The target is a transcriptional regulator from Cupriavidus.

Target sequence: MKLAEYLESTKTSQAAFAKGLGVSQGLVYQWIAGKRPVSAEQCPLIERLTDGAVTCEELNDKVDWAFVRGSGDRAAV

Starting binder sequence: SLVRRFRRLFRKLRRRIRSGERTPEQARAQGLALIGEGAVRYRARGLMTPELHERLKRMMDRILAEAQ

Modelled complex:
Amino acid sequence: MKLAEYLESTKTSQAAFAKGLGVSQGLVYQWIAGKRPVSAEQCPLIERLTDGAVTCEELNDKVDWAFVRGSGDRAAV
Amino acid sequence: SLVRRFRRLFRKLRRRIRSGERTPEQARAQGLALIGEGAVRYRARGLMTPELHERLKRMMDRILAEAQ
């Protein structure tokens, strides 16, 4: 699901979402407006905050997420 | 330790640069993603402070630069 679709479907404001992440509302606006890409560092945080509804793969296509997920499984053990 | 786990992962990314499998830019994005995942898993447990977070980013950049 796209981030904009998630916020709309959950009736979550950009401000409330930003507060949950600890970022500015303006940054969330820029992500949704397509003015600024979501950094590889922020993607896992957004995925967790949305309980998997918005995935890292949807947020950023420049990272090998299969590698990250495999490493996370090992680190979690 | 957490630092040792990340050091091992960054060294793995360095090998991928050296083998030509990834560009340095691709490897750096991969490393940042790993740090972000760590923040999700460990910050709420008190295991990843903002200071440690920045230390990991510096360590990543140092290790990946060694591939050149």

Every structure and every effect on binding described here is a prediction, scored from a computed model of the interface rather than measured.

## R8F

What happens when R8F puts an aromatic ring on the binder's first helix? The candidate is about level with the parent sequence by the score, and the change is not kept. Neither arginine nor phenylalanine makes a lasting contact here, so the ring has little to act on. Elsewhere, binder L32 settles against target E41, to no apparent benefit.

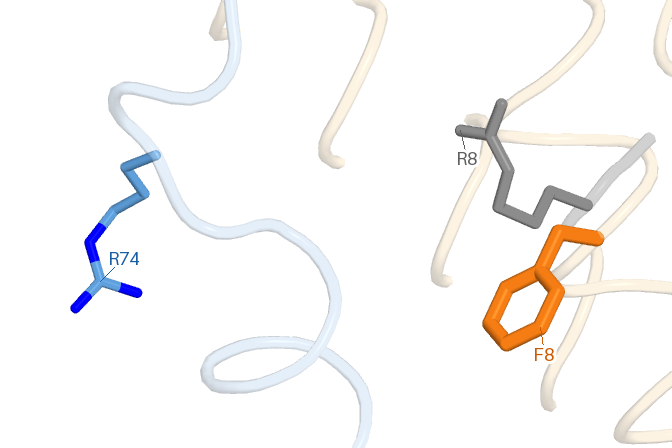
R8F near target R74, with the old side chain in gray, the new one in orange and the target's residues in blue. Each close-up shows one of several predicted models, with close polar atoms joined by dashes; the text goes by what most predictions agree on, which may be fewer bonds.

## L34Q, Y42A and K57N

How does the binder respond to L34Q and Y42A in helix 2, together with K57N in helix 3? By the score it is far inferior, and the model cannot place it reliably. In the parent sequence, L34 rests on target V68, Y42 grazes target A75, and K57 forms a salt bridge with target E41. Losing hydrophobic surface and a charge pair together could explain this, but the changes cannot be judged separately.

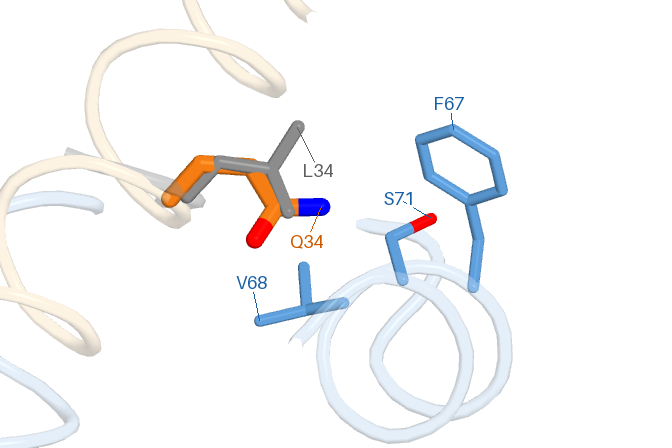
L34Q beside target F67, V68 and S71.

## Q30W and L32R

What do Q30W and L32R, both in helix 2, do to the design? They make it far inferior by the score, with no dependable binding arrangement. Binder Q30 had donated a hydrogen bond to the backbone of target D64 while lying against D64 and F67, whereas L32 only brushed target A40 and E41. Tryptophan may be too bulky for that spot, though the arginine could also contribute.

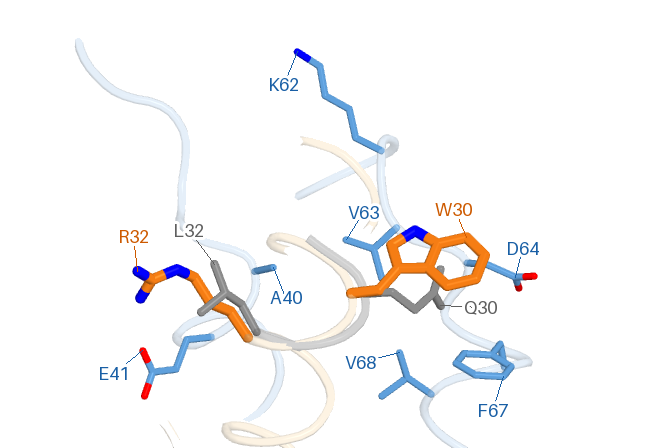
Q30W and L32R with target A40, E41, K62, V63, D64, F67 and V68.

## L9P

What follows from L9P in helix 1? This candidate is far inferior by the score and finds no convincing position on the target. Binder L9 had leaned on target S71. The loss of leucine's shape may matter, and proline also lacks the backbone hydrogen that a helix uses to hold its turns together.

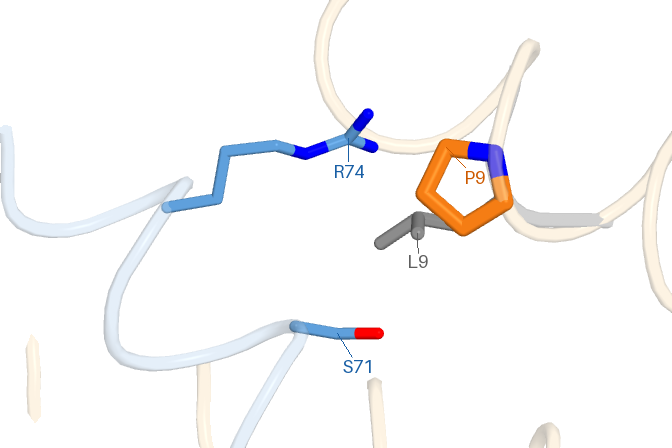
L9P laid onto the parent's pose, near target S71 and R74.

## A29Q

Does a longer, polar side chain in helix 2, A29Q, make a difference? The candidate is superior by the score and becomes the parent sequence. Like the alanine, the glutamine only skims target A40 and V63, while binder L9 eases away from target S71. These contacts do not explain the gain.

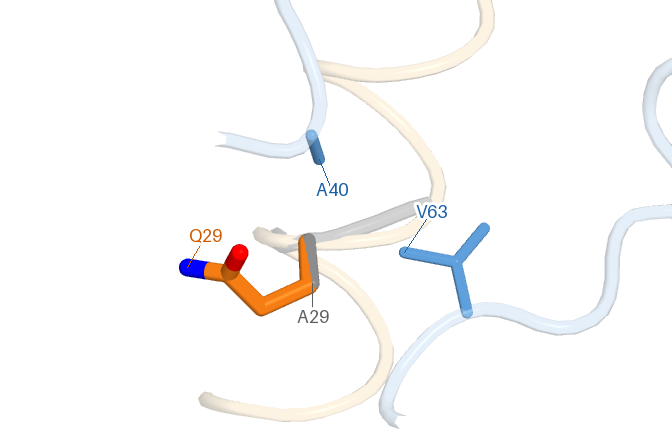
A29Q next to target A40 and V63.

## A33E and V40A

How do A33E and V40A fare in helix 2? The pair is far inferior by the score, and the predicted complex becomes unreliable. Binder A33 had sat against target W65, and binder V40 against target P44, L45 and R48. One change pushes a charge toward an aromatic surface and the other shortens a well-packed side chain, so either could be responsible.

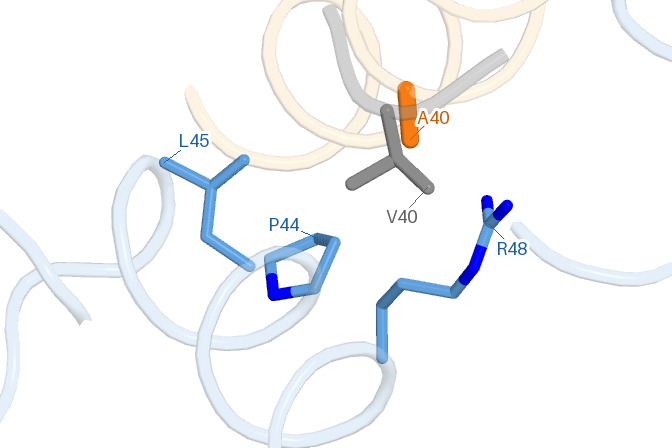
V40A laid onto the parent's pose, with target P44, L45 and R48.

## L34R and R45S

What about L34R and R45S, again in helix 2? The score rates this candidate inferior to the parent sequence. Binder L34 had covered target F67 and V68. Arginine keeps V68 and adds a hydrogen bond to target S71, but lets go of F67. Binder position 45 has no stable contact in either form. The new bond may be poor compensation for leucine's nonpolar fit, although the serine's effect is not isolated.

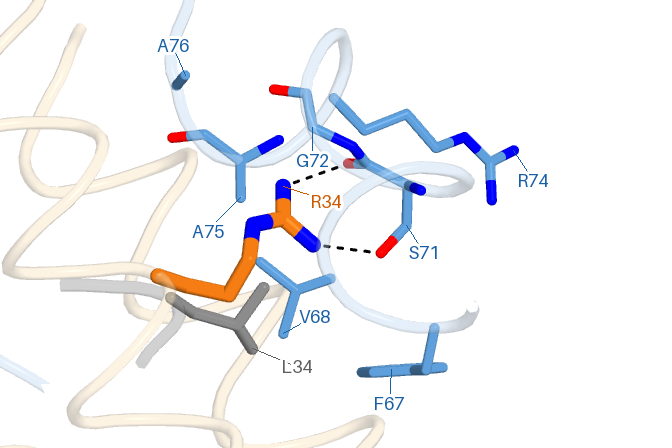
L34R among target F67, V68, S71, G72, R74, A75 and A76.

## L9M

What does L9M, an exchange of one hydrophobic residue for another in helix 1, bring? The result is far inferior by the score, with no trustworthy placement. Binder L9 hardly reaches target S71 in this parent sequence, so the contacts offer little explanation. Methionine suits helices, which means helix breaking cannot account for both replacements here. Leucine's branched shape may instead help hold the binder in its docking form.

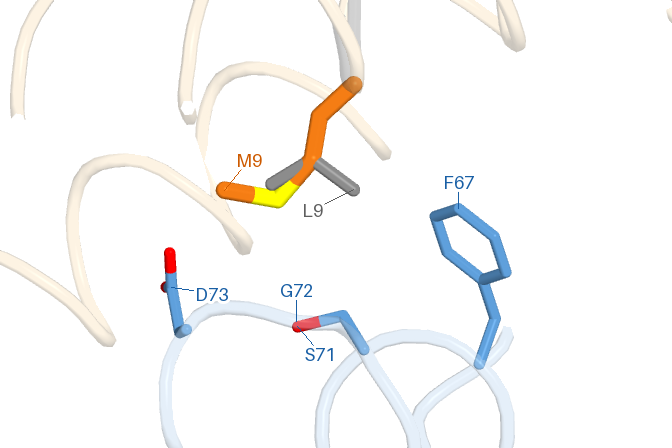
L9M laid onto the parent's pose, near target F67, S71, G72 and D73.

## K12A, L13S and R41E

Where do K12A and L13S in helix 1, combined with R41E in helix 2, leave the design? It is inferior by the score. Binder K12 and L13 had both lain against target F67, and their shorter replacements fall out of reach. Binder R41 had touched target R74 despite their shared positive charge, and the glutamate gains no salt bridge in its place. Uncovering F67 is a plausible cost, though the three changes are entangled.

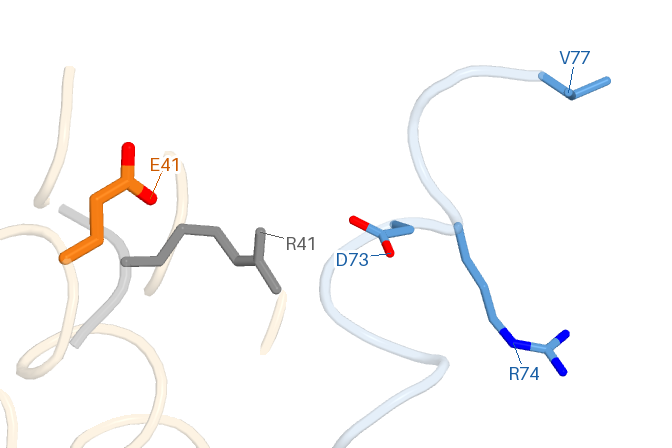
R41E with target D73, R74 and V77.

## E37L and H53E

What comes of E37L in helix 2 and H53E in helix 3? By the score the candidate is far superior, and both changes enter the parent sequence. Binder E37 had pressed a charged side chain against the nonpolar target V68, whereas leucine meets both V68 and P44. Binder H53 gives up its hydrogen bond to target E41, and the new glutamate sits near that like charge.

The surrounding contacts shift too. Binder Q30 moves from target D64 toward V68, L34 leaves target F67, R41 reaches target A76, and R43 reaches target L45. The leucine's hydrophobic match looks the likelier source of the gain, but neither change is tested alone.

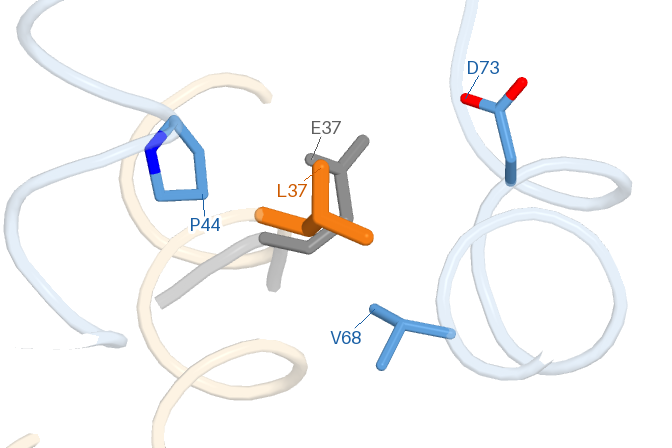
E37L with target P44, V68 and D73.

## F6M

Does F6M in helix 1 matter? It proves inferior by the score. Neither side chain holds a contact with the target, yet binder Q30 loses target V68 and binder E53 drifts from target E41. The effect is presumably indirect, perhaps because phenylalanine helps set how the binder's helices sit together.

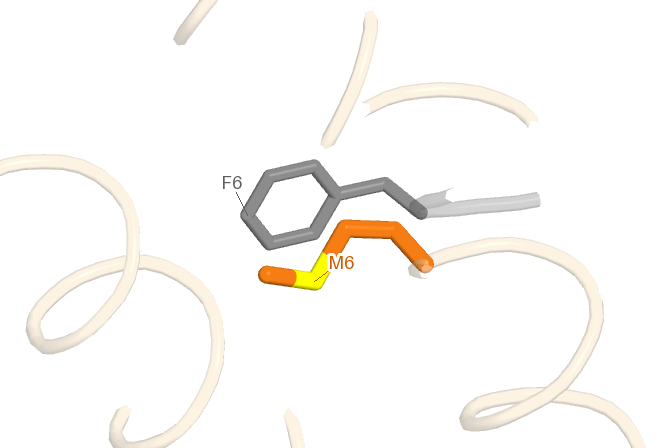
F6M, with no target residue close enough to be drawn.

## K12D, Q30N and L34D

How does the design take K12D in helix 1 with Q30N and L34D in helix 2? This combination is far inferior by the score, and the interface rearranges. Binder positions 12, 13 and 30 all leave target F67, and helix 1 now meets target A75 and V77. Binder N30 hydrogen bonds to the backbone of target D64, but D34 abandons target V68 and S71 for A76. Binder R41 and R43 also lose their contacts. Aspartates probably suit the nonpolar F67 and V68 surface poorly, though no single change can be blamed.

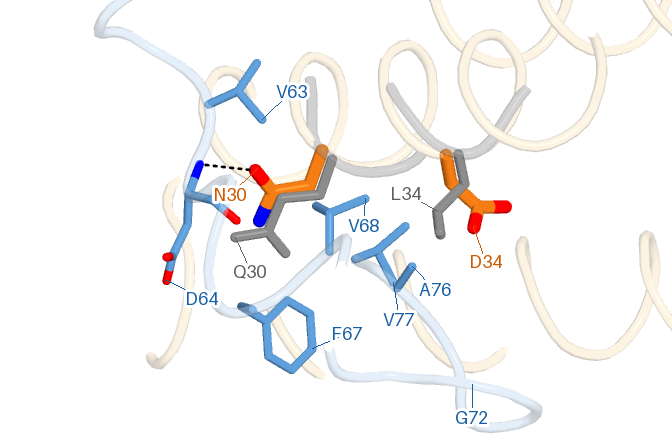
Q30N and L34D with target V63, D64, F67, V68, G72, A76 and V77.

## I35N, A39W and K57H

What is the effect of I35N and A39W in helix 2, plus K57H in helix 3? The candidate comes out inferior by the score. Binder N35 and L32 close in on target E41, and W39 lies on target L45, which the alanine only grazed. However, the salt bridge from binder K57 to target E41 becomes a hydrogen bond from histidine, which is mostly uncharged. The added packing may not repay the lost charge pair, or removing isoleucine may unsettle the binder itself.

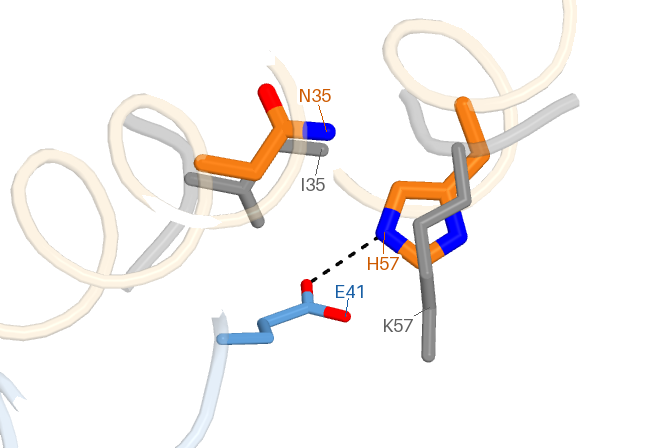
K57H and I35N around target E41.

## R22L

What happens with R22L, in the loop after helix 1? The two sequences are roughly equal by the score, and the parent sequence stays. Binder R22 forms a salt bridge with target D64, while leucine makes no lasting contact. This bridge seems to add little, perhaps because water competes well for charges on a loop.

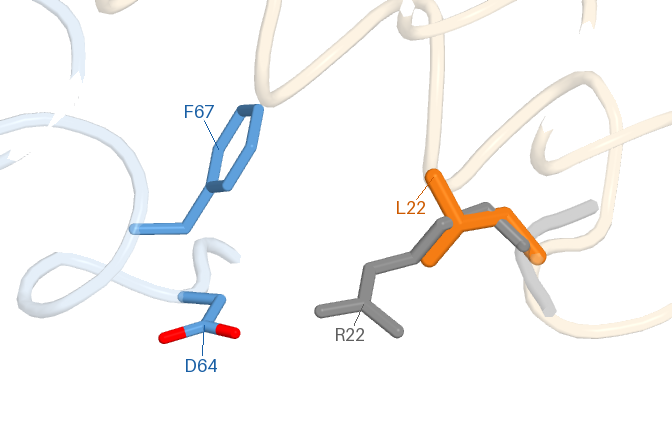
R22L near target D64 and F67.

## R5A, K12A and Q30N

How do R5A and K12A in helix 1 work with Q30N in helix 2? The candidate is superior by the score, and all three changes carry forward. The alanines largely give up the contacts of binder R5 with target A75 and of binder K12 with target F67. Binder N30 retains glutamine's packing on target F67 and V68 and adds a hydrogen bond to the backbone of target D64. Nearby, binder A33 gains target V63 and L32 gains target E41, while binder E53 moves away from that like charge. The shorter amide may let helix 2 seat more closely, although this candidate alone cannot assign the credit.

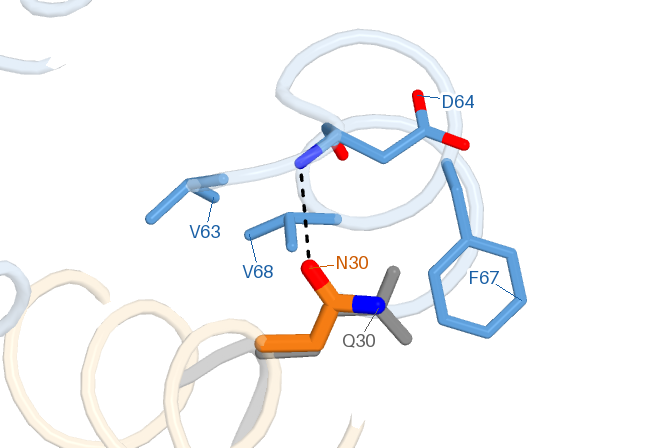
Q30N with target V63, D64, F67 and V68.

## N30Q

What if N30Q restores the glutamine while the two alanines stay? By the score this is inferior, so asparagine remains. Glutamine still touches target F67 and V68 but misses the backbone of D64. Binder A33 loses target V63 and K57 packs less closely on target E41, although L34 gains target S71. This single change shows that asparagine is favored in this setting, probably because its length suits the hydrogen bond. Its earlier appearance alongside two aspartates shows that the bond is not enough by itself.

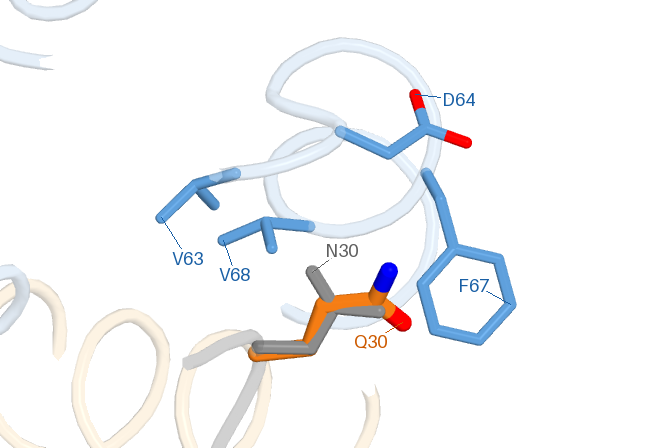
N30Q with target V63, D64, F67 and V68.

## A33L

What does a larger hydrophobic residue in helix 2, A33L, do? The candidate is far inferior by the score, and the model no longer docks it with confidence. Binder A33 nestles among target V63, W65 and V68. Leucine and the earlier glutamate differ in chemistry but are both larger than alanine, which suggests that space is the limit.

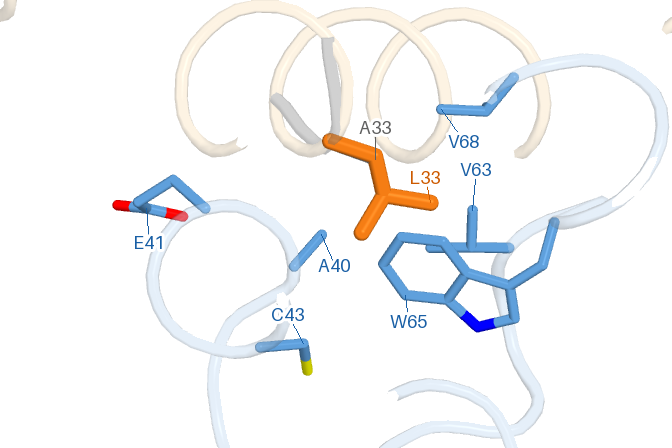
A33L laid onto the parent's pose, among target A40, E41, C43, V63, W65 and V68.

## What the predictions favor

The best design carries R5A, K12A, A29Q, Q30N, E37L and H53E. It is far superior to the start by the score, and its interface is predicted with confidence.

Final binder sequence: SLVRAFRRLFRALRRRIRSGERTPEQARQNGLALIGLGAVRYRARGLMTPELEERLKRMMDRILAEAQ

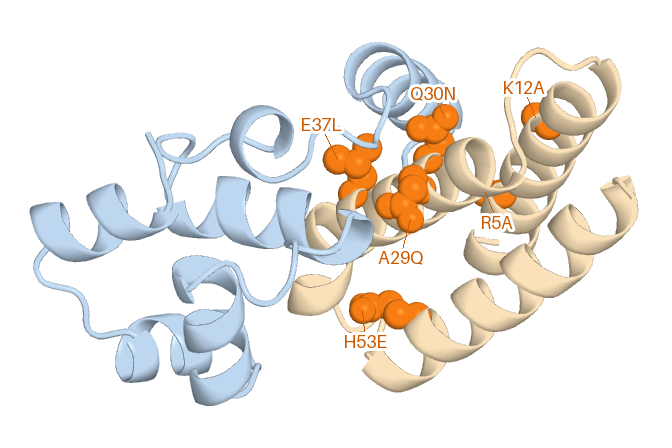
The whole final complex, with the target in pale blue, the binder in pale orange and the side chains that differ from the start as orange spheres.

The predictions favor a binder whose second helix lays a mostly nonpolar face on the target. Along that helix, they favor a short amide at 30 to reach the backbone of target D64, and a small alanine at 33 against target V63, W65 and V68. Leucines at 34 and 37 cover target V68, with L37 also reaching P44, and valine at 40 meets target P44, L45 and R48. On either side, binder L13 and R16 cover target F67, and a positive K57 pairs with target E41. Support for positions 13, 34, 37, 40 and 57 comes from combined changes, so it is less certain than for 30 and 33.

The predictions argue against bulk at binder position 33, and more tentatively at 30, against polar or charged residues at 34, and against giving up the charge at 57. They also favor keeping binder F6 and L9, which matter more than their contacts suggest. Binder R8 and R22 appear more forgiving, even though R22 forms a salt bridge.